# Mutating an antibody Fv against mRNA interferase

The target is mRNA interferase: MRRGDLYLVNFEPSTPGEPARTRPAVILTNNIANETLPHLVVAPVTSNVSREYPFDVPLPAGSCGLTESSRVQLNYIRGLNRSRIGRYLGSLTTAQISELDGKLRVHLGLS

The starting Fv, numbered sequentially along each chain: VH: QVQLVQSGAEVKKPGASVKVSCKASGYTYTDYAIHWVRQAPGQGLEWMGYINVKSGITKYNEKFKGKATMTSDTSASTAYMELSSLRSDDTAVYYCARTENDGQAFDYWGQGTTVTVSS VL: DIVMTQSPSTLSASVGDRVTITCKASQSIGWLLAWYQQKPGKAPKLLISDAKTLESGVPSRFSGSGSGTEFTLTISSLQPDDFATYFCQQYNSRTRTFGQGTKLEIK

The predicted pose of the binder on its target:
């Protein structure tokens, strides 16, 4: 598992209003932590086109192993045990990681 | 109420083609992929592939590449599967089903379309 | 392709019995397994997703367990409506595959 990889992730149990069930997600934790710690941080990916949030990162259809135009939802980042990480889907491009980093800094108040 | 309503039964001769339809209602059609599953008489279920109805991207089980062609008419909320060069062992019930993503099970199914191929 | 093997192929039971159906995967599939019920002439109906999650409207006498390569569907007290064929399905690999089915019959 490396930062910027997409996997199927089990989000259950969840609270109403949070991402639920199994769905795609991006690994956000650095690669040292990914190799050594039992937990990692992910951002869920949605294909719901009916609404858009300011810090979503767009992923075109067919990119990263996704069949639908999708968005990385940075407002739903979550720490999870690695046992929740399922099948590998693909990886973000360097350009997508750069956009992710910029939006994540602003969202978390780091810039 | 989510519904997937399929076209009626078909009887075909070997070498012909058939096109099965799957009309969706009760949900946002473009939020889900449409999968096709076959069941030969007295047999189990076999996944054939899917179409992402928004992007047009398809994924086929290798067994059915060149046999099946999956398409969608988004304006009609209808998915199609065409079977070409029919043989008697293509006789089966063909189901459509939906998923939101690759990590989901088939929560809703069409009623099935019986295709009979006889000489 | 991941091969899914169900056991038993046929199961005879009486109303009120506890019934267990097993599904084995040829390689680990994590939790990415569903159970379906199918009655003659009807489409399959989703009972359980992600190995253990009971679908809306499915009676609580149905339950799923397992992870990795071995999975179990249990019906705690069999009802007349439960006589049907049951299929497991994995969705861990790119190609989805089903078990061969377990036919549950009246004893």
């Amino acid at each position: 598992m490396r930062r910027g990889d997409l996997y199927l992730v089990n989000f259950e149990p969840s609270t109403p209003g949070e991402p639920a069930r199994t769905r795609p997600a991006v690994i956000l934790t650095n690669n040292i932590a990914n190799e050594t710690l039992p937990h990692l941080v992910v951002a869920p990916v949605t294909s719901n086109v009916s609404r858009e949030y300011p810090f979503d990162v767009p992923l075109p259809a067919g990119s990263c192993g996704l069949t639908e135009s999708s968005r990385v939802q940075l407002n739903y980042i979550r720490g999870l045990n690695r046992s929740r990480i399922g099948r590998y889907l693909g990886s973000l491009t360097t350009a997508q990681i750069s956009e992710l980093d910029g939006k994540l800094r602003v969202h978390l108040g780091l810039s | 109420q989510v519904q997937l309503v399929q076209s009626g039964a078909e009887v075909k001769k070997p070498g012909a083609s058939v096109k099965v339809s799957c009309k969706a209602s009760g949900y946002t059609y473009t939020d889900y992929a449409i999968h096709w599953v076959r069941q030969a008489p007295g047999q189990g279920l076999e996944w054939m592939g899917y179409i992402n109805v928004k992007s047009g991207i398809t994924k086929y089980n290798e067994k059915f590449k060149g046999k099946a062609t999956m398409t969608s008419d988004t304006s009609a909320s209808t998915a199609y599967m065409e079977l070409s060069s029919l043989r008697s062992d293509d006789t089966a019930v063909y189901y459509c089903a939906r998923t939101e993503n690759d990590g989901q099970a088939f929560d809703y199914w069409g009623q099935g379309t019986t295709v009979t191929v006889s000489s | 392709d991941i091969v899914m093997t169900q056991s038993p192929s046929t199961l005879s039971a009486s109303v009120g019995d506890r019934v267990t159906i097993t599904c084995k995967a040829s390689q680990s599939i994590g939790w990415l397994l569903a159970w379906y019920q199918q009655k003659p002439g009807k489409a399959p109906k989703l009972l359980i997703s992600d190995a253990k999650t009971l679908e809306s409207g499915v009676p609580s006498r149905f339950s799923g367990s397992g992870s990795g390569t071995e999975f179990t569907l249990t019906i705690s007290s069999l009802q007349p409506d439960d006589f049907a064929t049951y299929f497991c399905q994995q969705y861990n690999s790119r190609t989805r595959t089903f078990g061969q089915g377990t036919k549950l019959e009246i004893k």

All structures and effects on binding here are computed, and none has been tested experimentally.

## Variant 1

What happens with heavy-chain Gln104Tyr/light-chain Glu55Trp?

Prediction: The variant is predicted to bind far worse, so the starting design remains the parent. In that parent, heavy-chain Gln104 hydrogen-bonds to the backbone of target Thr22, and light-chain Glu55 forms a salt bridge with target Arg21. Bulky aromatics may disrupt this polar patch, but the variant cannot be placed reliably on the target.

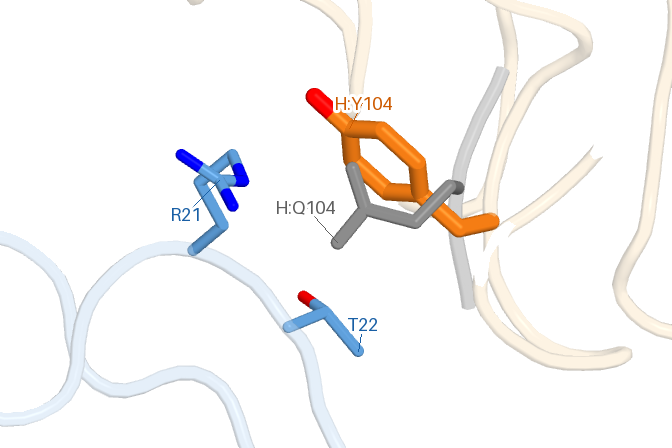
Heavy-chain Gln104Tyr near target Arg21 and Thr22, with the old side chain gray, the new one orange and target residues blue. Here and below, any dashes link polar atoms that lie close in one sampled model; a bond that most other predictions lack is treated as absent in the text.

## Variant 2

How does heavy-chain Ile57Leu/light-chain Arg94Lys fare?

Prediction: Affinity is expected to stay about the same, and the parent is kept. Heavy-chain Leu57 retains isoleucine's contact with target Ala61 but leaves target Thr67, which also loses its backbone hydrogen bond from heavy-chain Ser55. Light-chain Arg94 sits near the like-charged target Arg87, whereas lysine only grazes it. Less repulsion may offset the losses.

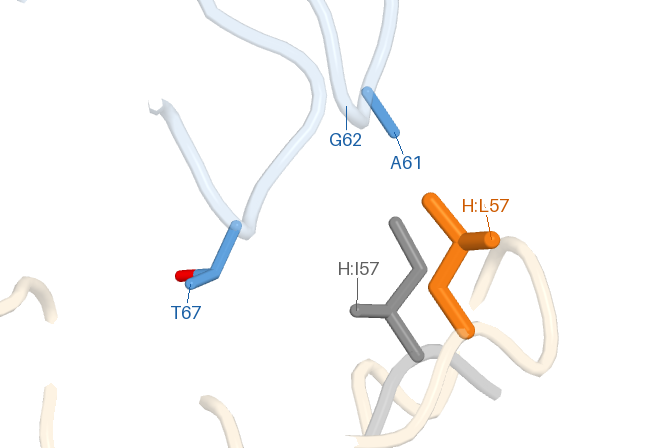
Heavy-chain Ile57Leu with target Ala61, Gly62 and Thr67.

## Variant 3

What does heavy-chain Lys54Tyr/Ile57Tyr do?

Prediction: The pair is expected to reduce affinity and is dropped. Heavy-chain Lys54 rests against target Val49, and heavy-chain Ile57 against target Ala61 and Thr67, but neither tyrosine holds a lasting contact. Neighboring contacts with target Thr67 and Glu68 also disappear, suggesting that the rings fit this surface poorly.

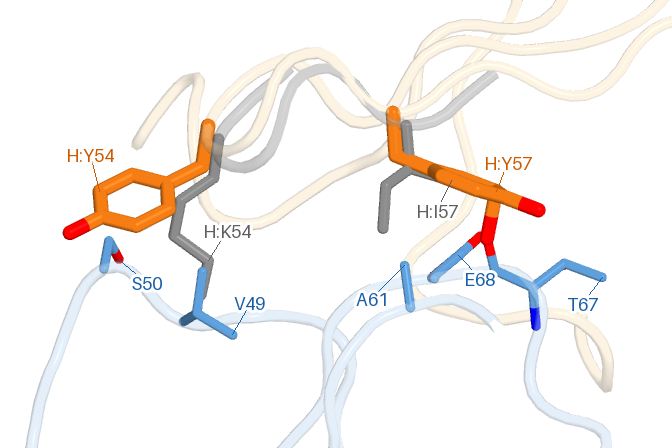
Heavy-chain Lys54Tyr/Ile57Tyr near target Val49, Ala61 and Thr67, with the old binder overlaid on the new pose.

## Variant 4

What follows from heavy-chain Asn101Val/light-chain Gly30Tyr?

Prediction: This variant is predicted to bind better and becomes the parent. Heavy-chain Val101 lies against target Arg23 and Pro24, as asparagine does, but offers a nonpolar surface. Light-chain Tyr30 covers target Gly86 and Arg87, where glycine makes no stable contact. Either mutation could account for the gain.

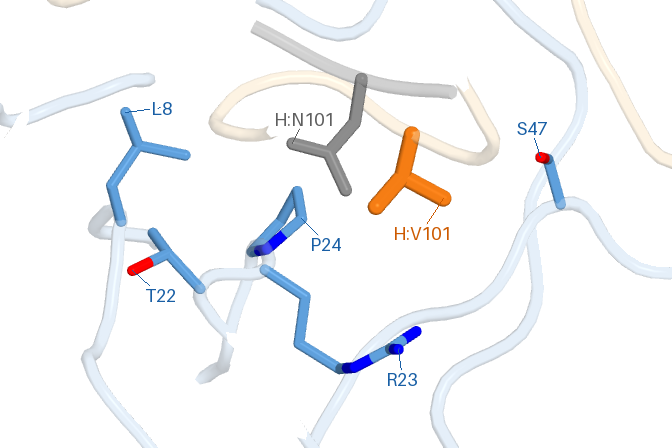
Heavy-chain Asn101Val with target Arg23, Pro24 and Ser47.

## Variant 5

How does heavy-chain Ala105Glu/light-chain Arg94Val compare with the parent?

Prediction: Little change in affinity is expected, and the parent stays. Heavy-chain Glu105 turns alanine's glancing contact with target Arg21 into a salt bridge. Light-chain Val94 removes the positive charge near target Arg87, but also arginine's hydrogen bond to the backbone of target Gly65. These and other exchanges appear to cancel.

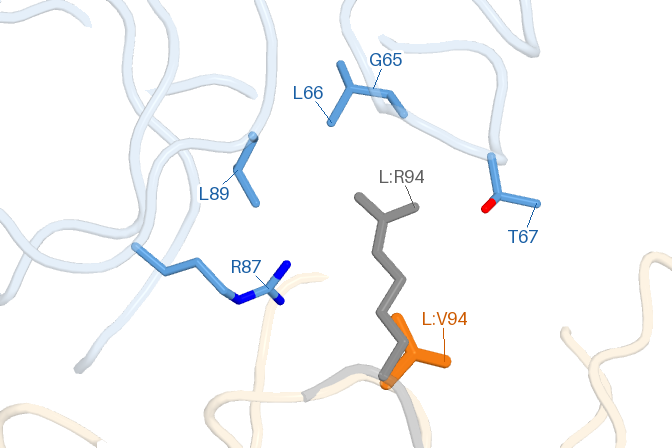
Light-chain Arg94Val with target Gly65, Thr67 and Arg87.

## Variant 6

What is the effect of heavy-chain Glu100Asp/Gln104Gly?

Prediction: The variant is predicted to bind worse and is set aside. Heavy-chain Glu100 forms a salt bridge with target Arg23, while heavy-chain Gln104 touches target Arg21 and hydrogen-bonds to the backbone of target Thr22. Neither replacement keeps hold of the target, and the binder shifts. Aspartate preserves the charge but may lack the reach, and glycine has no side chain to offer.

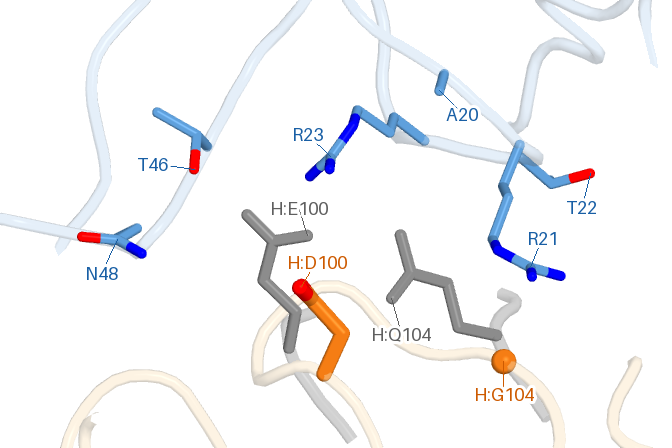
Heavy-chain Glu100Asp/Gln104Gly with target Arg21, Thr22 and Arg23.

## Variant 7

What comes of heavy-chain Asn52Ser/light-chain Arg96Val?

Prediction: These mutations are expected to enhance affinity, and both are carried forward. Heavy-chain Ser52 preserves asparagine's hydrogen bond to target Glu68 with less bulk. Nearby, heavy-chain Lys54 gains hydrogen bonds to the target backbone at Ser47 and Ser69, although heavy-chain Asp102 loses its salt bridge with target Arg87. Light-chain position 96 has no stable target contact before or after, so any contribution is probably indirect.

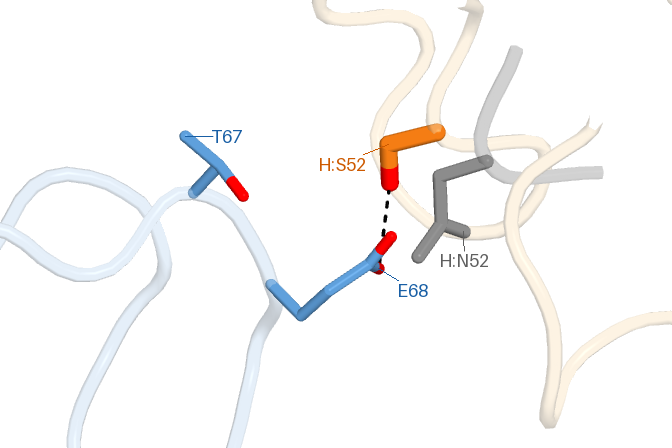
Heavy-chain Asn52Ser with target Thr67 and Glu68.

## Variant 8

How does binding respond to heavy-chain Ala105Glu/light-chain Tyr30Asn?

Prediction: The combination is expected to reduce affinity, so the parent stands. Heavy-chain Glu105 gains a salt bridge with target Arg21, but light-chain Asn30 only skims target Gly86 and Arg87. The binder shifts, and heavy-chain Asp31 loses contact with target Ser47, Asn48 and Val49. Losing the ring's broad surface may outweigh the added charge pair.

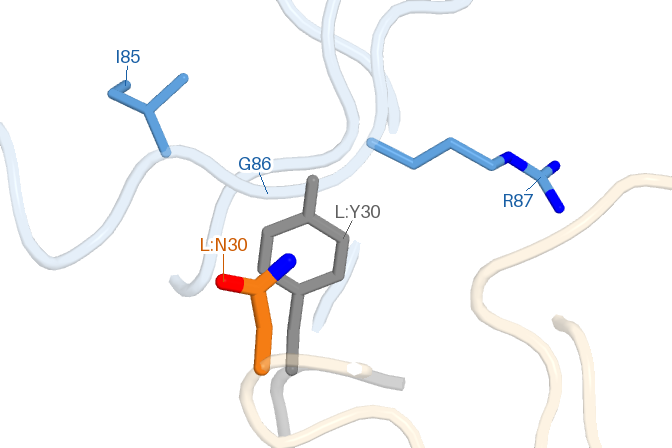
Light-chain Tyr30Asn with target Ile85, Gly86 and Arg87.

## Variant 9

What about heavy-chain Ala33Tyr/Gln104Glu?

Prediction: Predicted to bind far worse, this variant is discarded. Heavy-chain Tyr33 hydrogen-bonds to target Glu68, which alanine hardly reaches. Heavy-chain Glu104 trades the hydrogen bond to the backbone of target Thr22 for a salt bridge with target Arg21. Heavy-chain Asp31 again lets go of target Ser47 through Val49, so the new interactions may come at the expense of the wider fit.

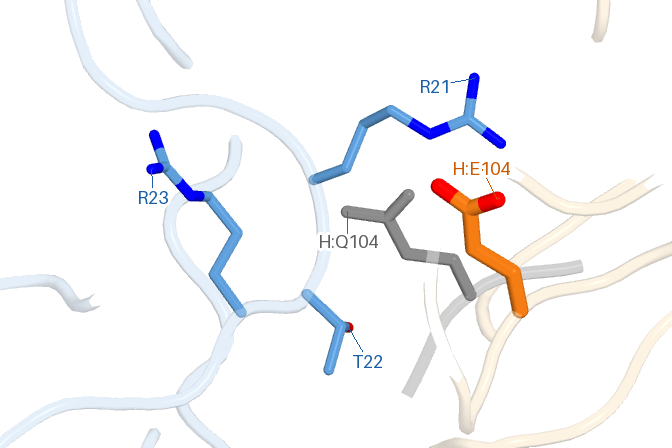
Heavy-chain Gln104Glu with target Arg21, Thr22 and Arg23.

## Variant 10

Where does heavy-chain Gly103Thr/Gln104Ile lead?

Prediction: It is expected to reduce affinity and is not kept. Heavy-chain Thr103 meets target Leu8 more fully than glycine does, and heavy-chain Ile104 leans on target Arg21. However, isoleucine's side chain cannot make glutamine's hydrogen bond to the backbone of target Thr22, and heavy-chain Val101 loses touch with target Arg23. The added packing apparently fails to compensate.

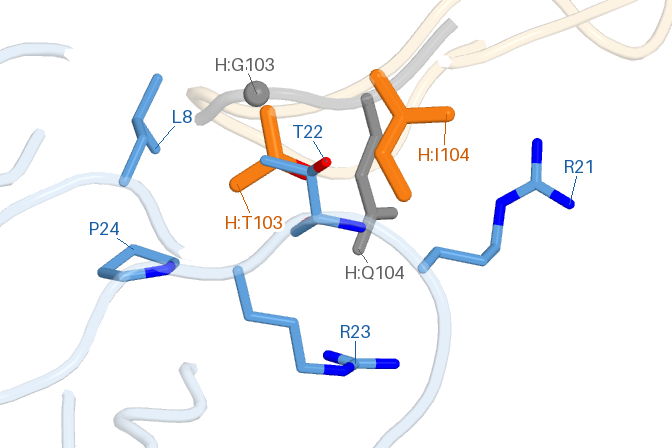
Heavy-chain Gly103Thr/Gln104Ile with target Leu8, Arg21 and Thr22.

## Variant 11

How does heavy-chain Glu100Gln/light-chain Arg94His perform?

Prediction: It is predicted to bind worse, leaving the parent in place. Heavy-chain Gln100 still hydrogen-bonds through its backbone to target Ser47 but, being neutral, loses the salt bridge with target Arg23. Light-chain His94 gives up arginine's hydrogen bond to the backbone of target Gly65 and its packing against target Thr67. Either mutation could be responsible.

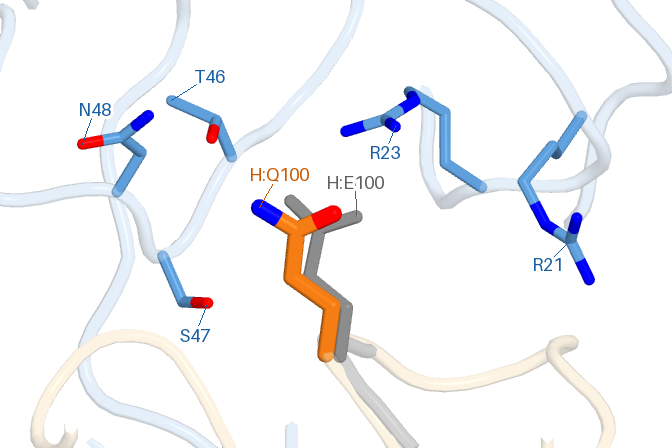
Heavy-chain Glu100Gln with target Arg21, Arg23 and Ser47.

## Variant 12

What happens with light-chain Leu32Val/Glu55Gln?

Prediction: The pair is expected to enhance affinity and joins the parent. Light-chain Val32 loses leucine's contact with target Thr22. Light-chain Glu55 has no lasting target contact by this stage, and neither does its replacement. Light-chain Thr53 newly meets target Glu12, perhaps through a small loop adjustment, but the contacts do not clearly explain the gain.

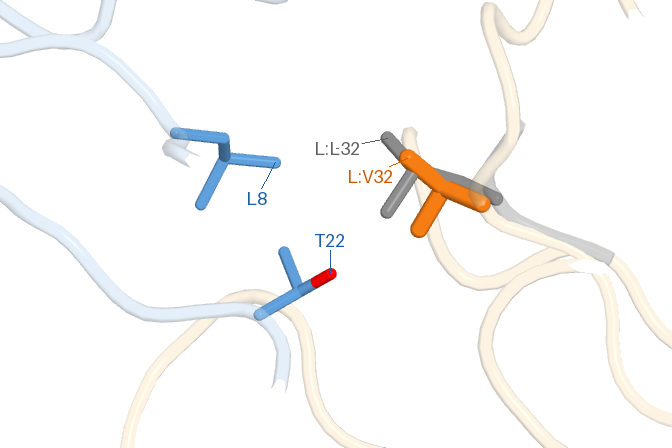
Light-chain Leu32Val with target Leu8 and Thr22.

## Variant 13

What does heavy-chain Val101Ile/light-chain Asp50Trp do?

Prediction: The mutations are expected to reduce affinity sharply, and neither is retained. In the parent, heavy-chain Val101 nestles among target Arg23, Pro24, Thr46 and Ser47, while light-chain Asp50 hydrogen-bonds to the backbone and side chain of target Thr22. Larger residues may crowd these sites, though the variant yields no dependable structure of the complex to confirm it.

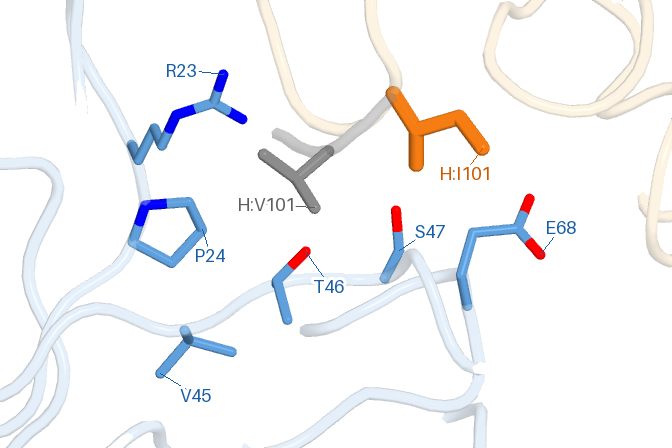
Heavy-chain Val101Ile with target Arg23, Pro24, Thr46 and Ser47.

## Variant 14

How does heavy-chain Glu100Asp/light-chain Tyr30Asn fare?

Prediction: This variant is predicted to bind far worse and is dropped. The parent's heavy-chain Glu100 now pairs with target Arg21 and Arg23 and hydrogen-bonds to target Thr46, while light-chain Tyr30 covers target Gly86 and Arg87. The variant's placement is uncertain, but shorter side chains plausibly weaken both patches, consistent with variants 6 and 8.

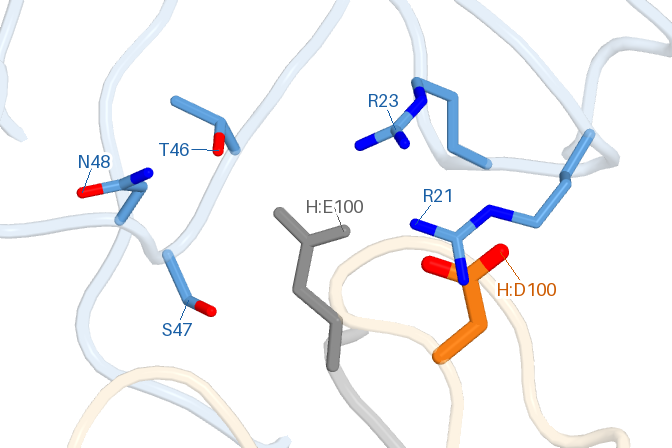
Heavy-chain Glu100Asp near target Arg21, Arg23 and Thr46, with the variant overlaid on the earlier design's pose.

## Variant 15

What follows from heavy-chain Glu100Arg/light-chain Tyr30Phe?

Prediction: The pair is expected to reduce affinity greatly, so the parent remains. Light-chain Phe30 preserves the ring's contact with target Gly86 and Arg87. Heavy-chain Arg100, however, loses glutamate's interactions and finds no stable partner. Reversing the charge beside target Arg21 and Arg23 is the likelier cause, although that mutation is not tested alone.

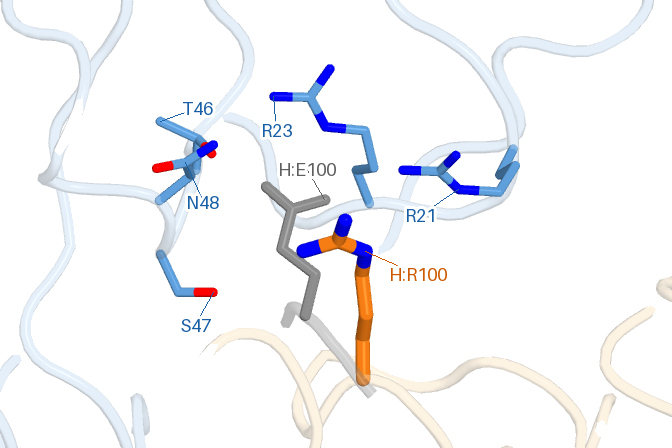
Heavy-chain Glu100Arg with target Arg21, Arg23 and Thr46.

## Variant 16

What is the effect of heavy-chain Asp102Glu/light-chain Tyr30Arg?

Prediction: The result is predicted to bind far worse and is not adopted. Heavy-chain Asp102 hydrogen-bonds to the backbone and side chain of target Thr67, whereas the longer glutamate touches target Leu8 and forms a salt bridge with target Arg87. Light-chain Arg30 still meets target Gly86 but loses target Arg87, possibly through repulsion. The new salt bridge seems a poor exchange for these contacts.

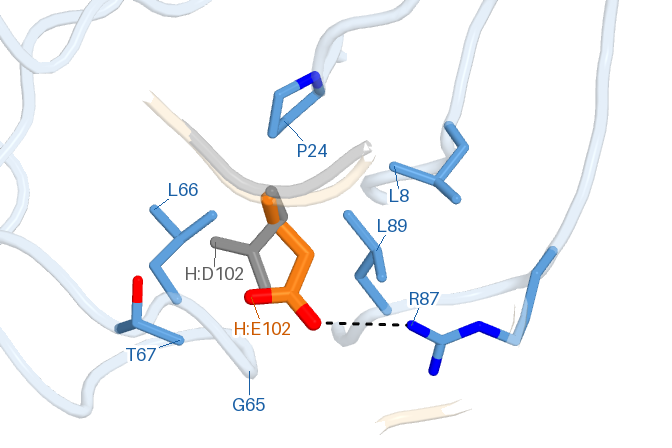
Heavy-chain Asp102Glu with target Leu8, Thr67 and Arg87.

## Variant 17

How does heavy-chain Glu100Tyr/Gly103Glu compare with the parent?

Prediction: It is predicted to bind far worse, and the parent is kept. Heavy-chain Tyr100 merely brushes target Arg21 and Asn48, forfeiting glutamate's salt bridges. Heavy-chain Glu103 finds no lasting partner where glycine lightly touches target Leu8 and Thr22. An acid here apparently cannot replace the one removed.

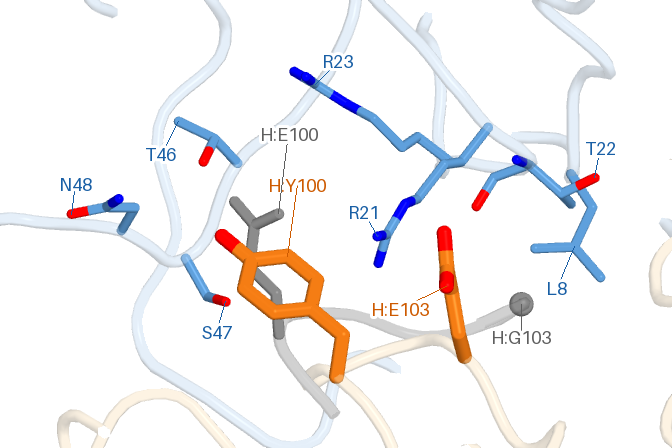
Heavy-chain Glu100Tyr/Gly103Glu with target Leu8, Arg21, Arg23 and Asn48.

## Which design comes out best?

Variant 12 is the best overall and is predicted to bind far better than the starting design, with a confidently modeled interface. It carries heavy-chain Asn52Ser/Asn101Val and light-chain Gly30Tyr/Leu32Val/Glu55Gln/Arg96Val.

Its sequence: VH: QVQLVQSGAEVKKPGASVKVSCKASGYTYTDYAIHWVRQAPGQGLEWMGYISVKSGITKYNEKFKGKATMTSDTSASTAYMELSSLRSDDTAVYYCARTEVDGQAFDYWGQGTTVTVSS VL: DIVMTQSPSTLSASVGDRVTITCKASQSIYWVLAWYQQKPGKAPKLLISDAKTLQSGVPSRFSGSGSGTEFTLTISSLQPDDFATYFCQQYNSRTVTFGQGTKLEIK

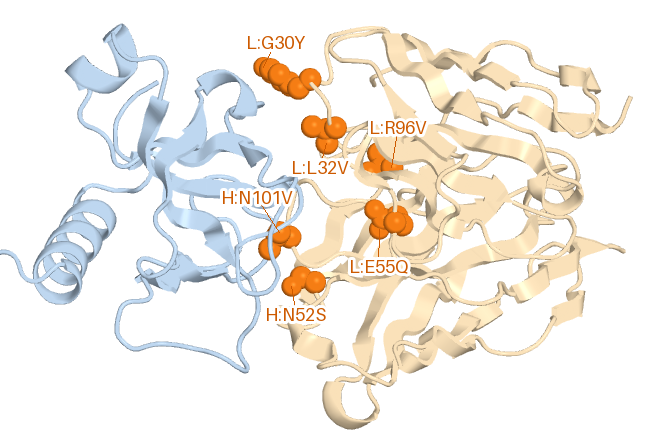
The final complex, with the target pale blue, the binder pale orange and side chains that differ from the start as orange spheres.

## What does this target want from a binder?

Because the mutations come in pairs, preferences at single positions are inferences. In the heavy chain, the predictions favor a long acidic side chain, Glu100, facing target Arg21 and Arg23, and compact, nonpolar Val101 against target Pro24. They also favor short, polar heavy-chain Asp102 at target Thr67 and the neutral amide of heavy-chain Gln104 at the backbone of target Thr22. Heavy-chain Ser52 supplies a small hydrogen-bonding partner for target Glu68, while heavy-chain Asp31 and Lys54 hold the target loop around Ser47.

In the light chain, the favored design lays aromatic Tyr30 and Trp31 across the region of target Gly86 and keeps polar light-chain Asp50 against target Thr22.

The predictions argue against shortening, neutralizing or reversing the charge of heavy-chain Glu100, replacing heavy-chain Gln104, or removing the ring of light-chain Tyr30. They also disfavor new aromatics at heavy-chain positions 33, 54 and 57 or light-chain positions 50 and 55. Added salt bridges bring no predicted benefit here when existing packing and hydrogen bonds are lost alongside them.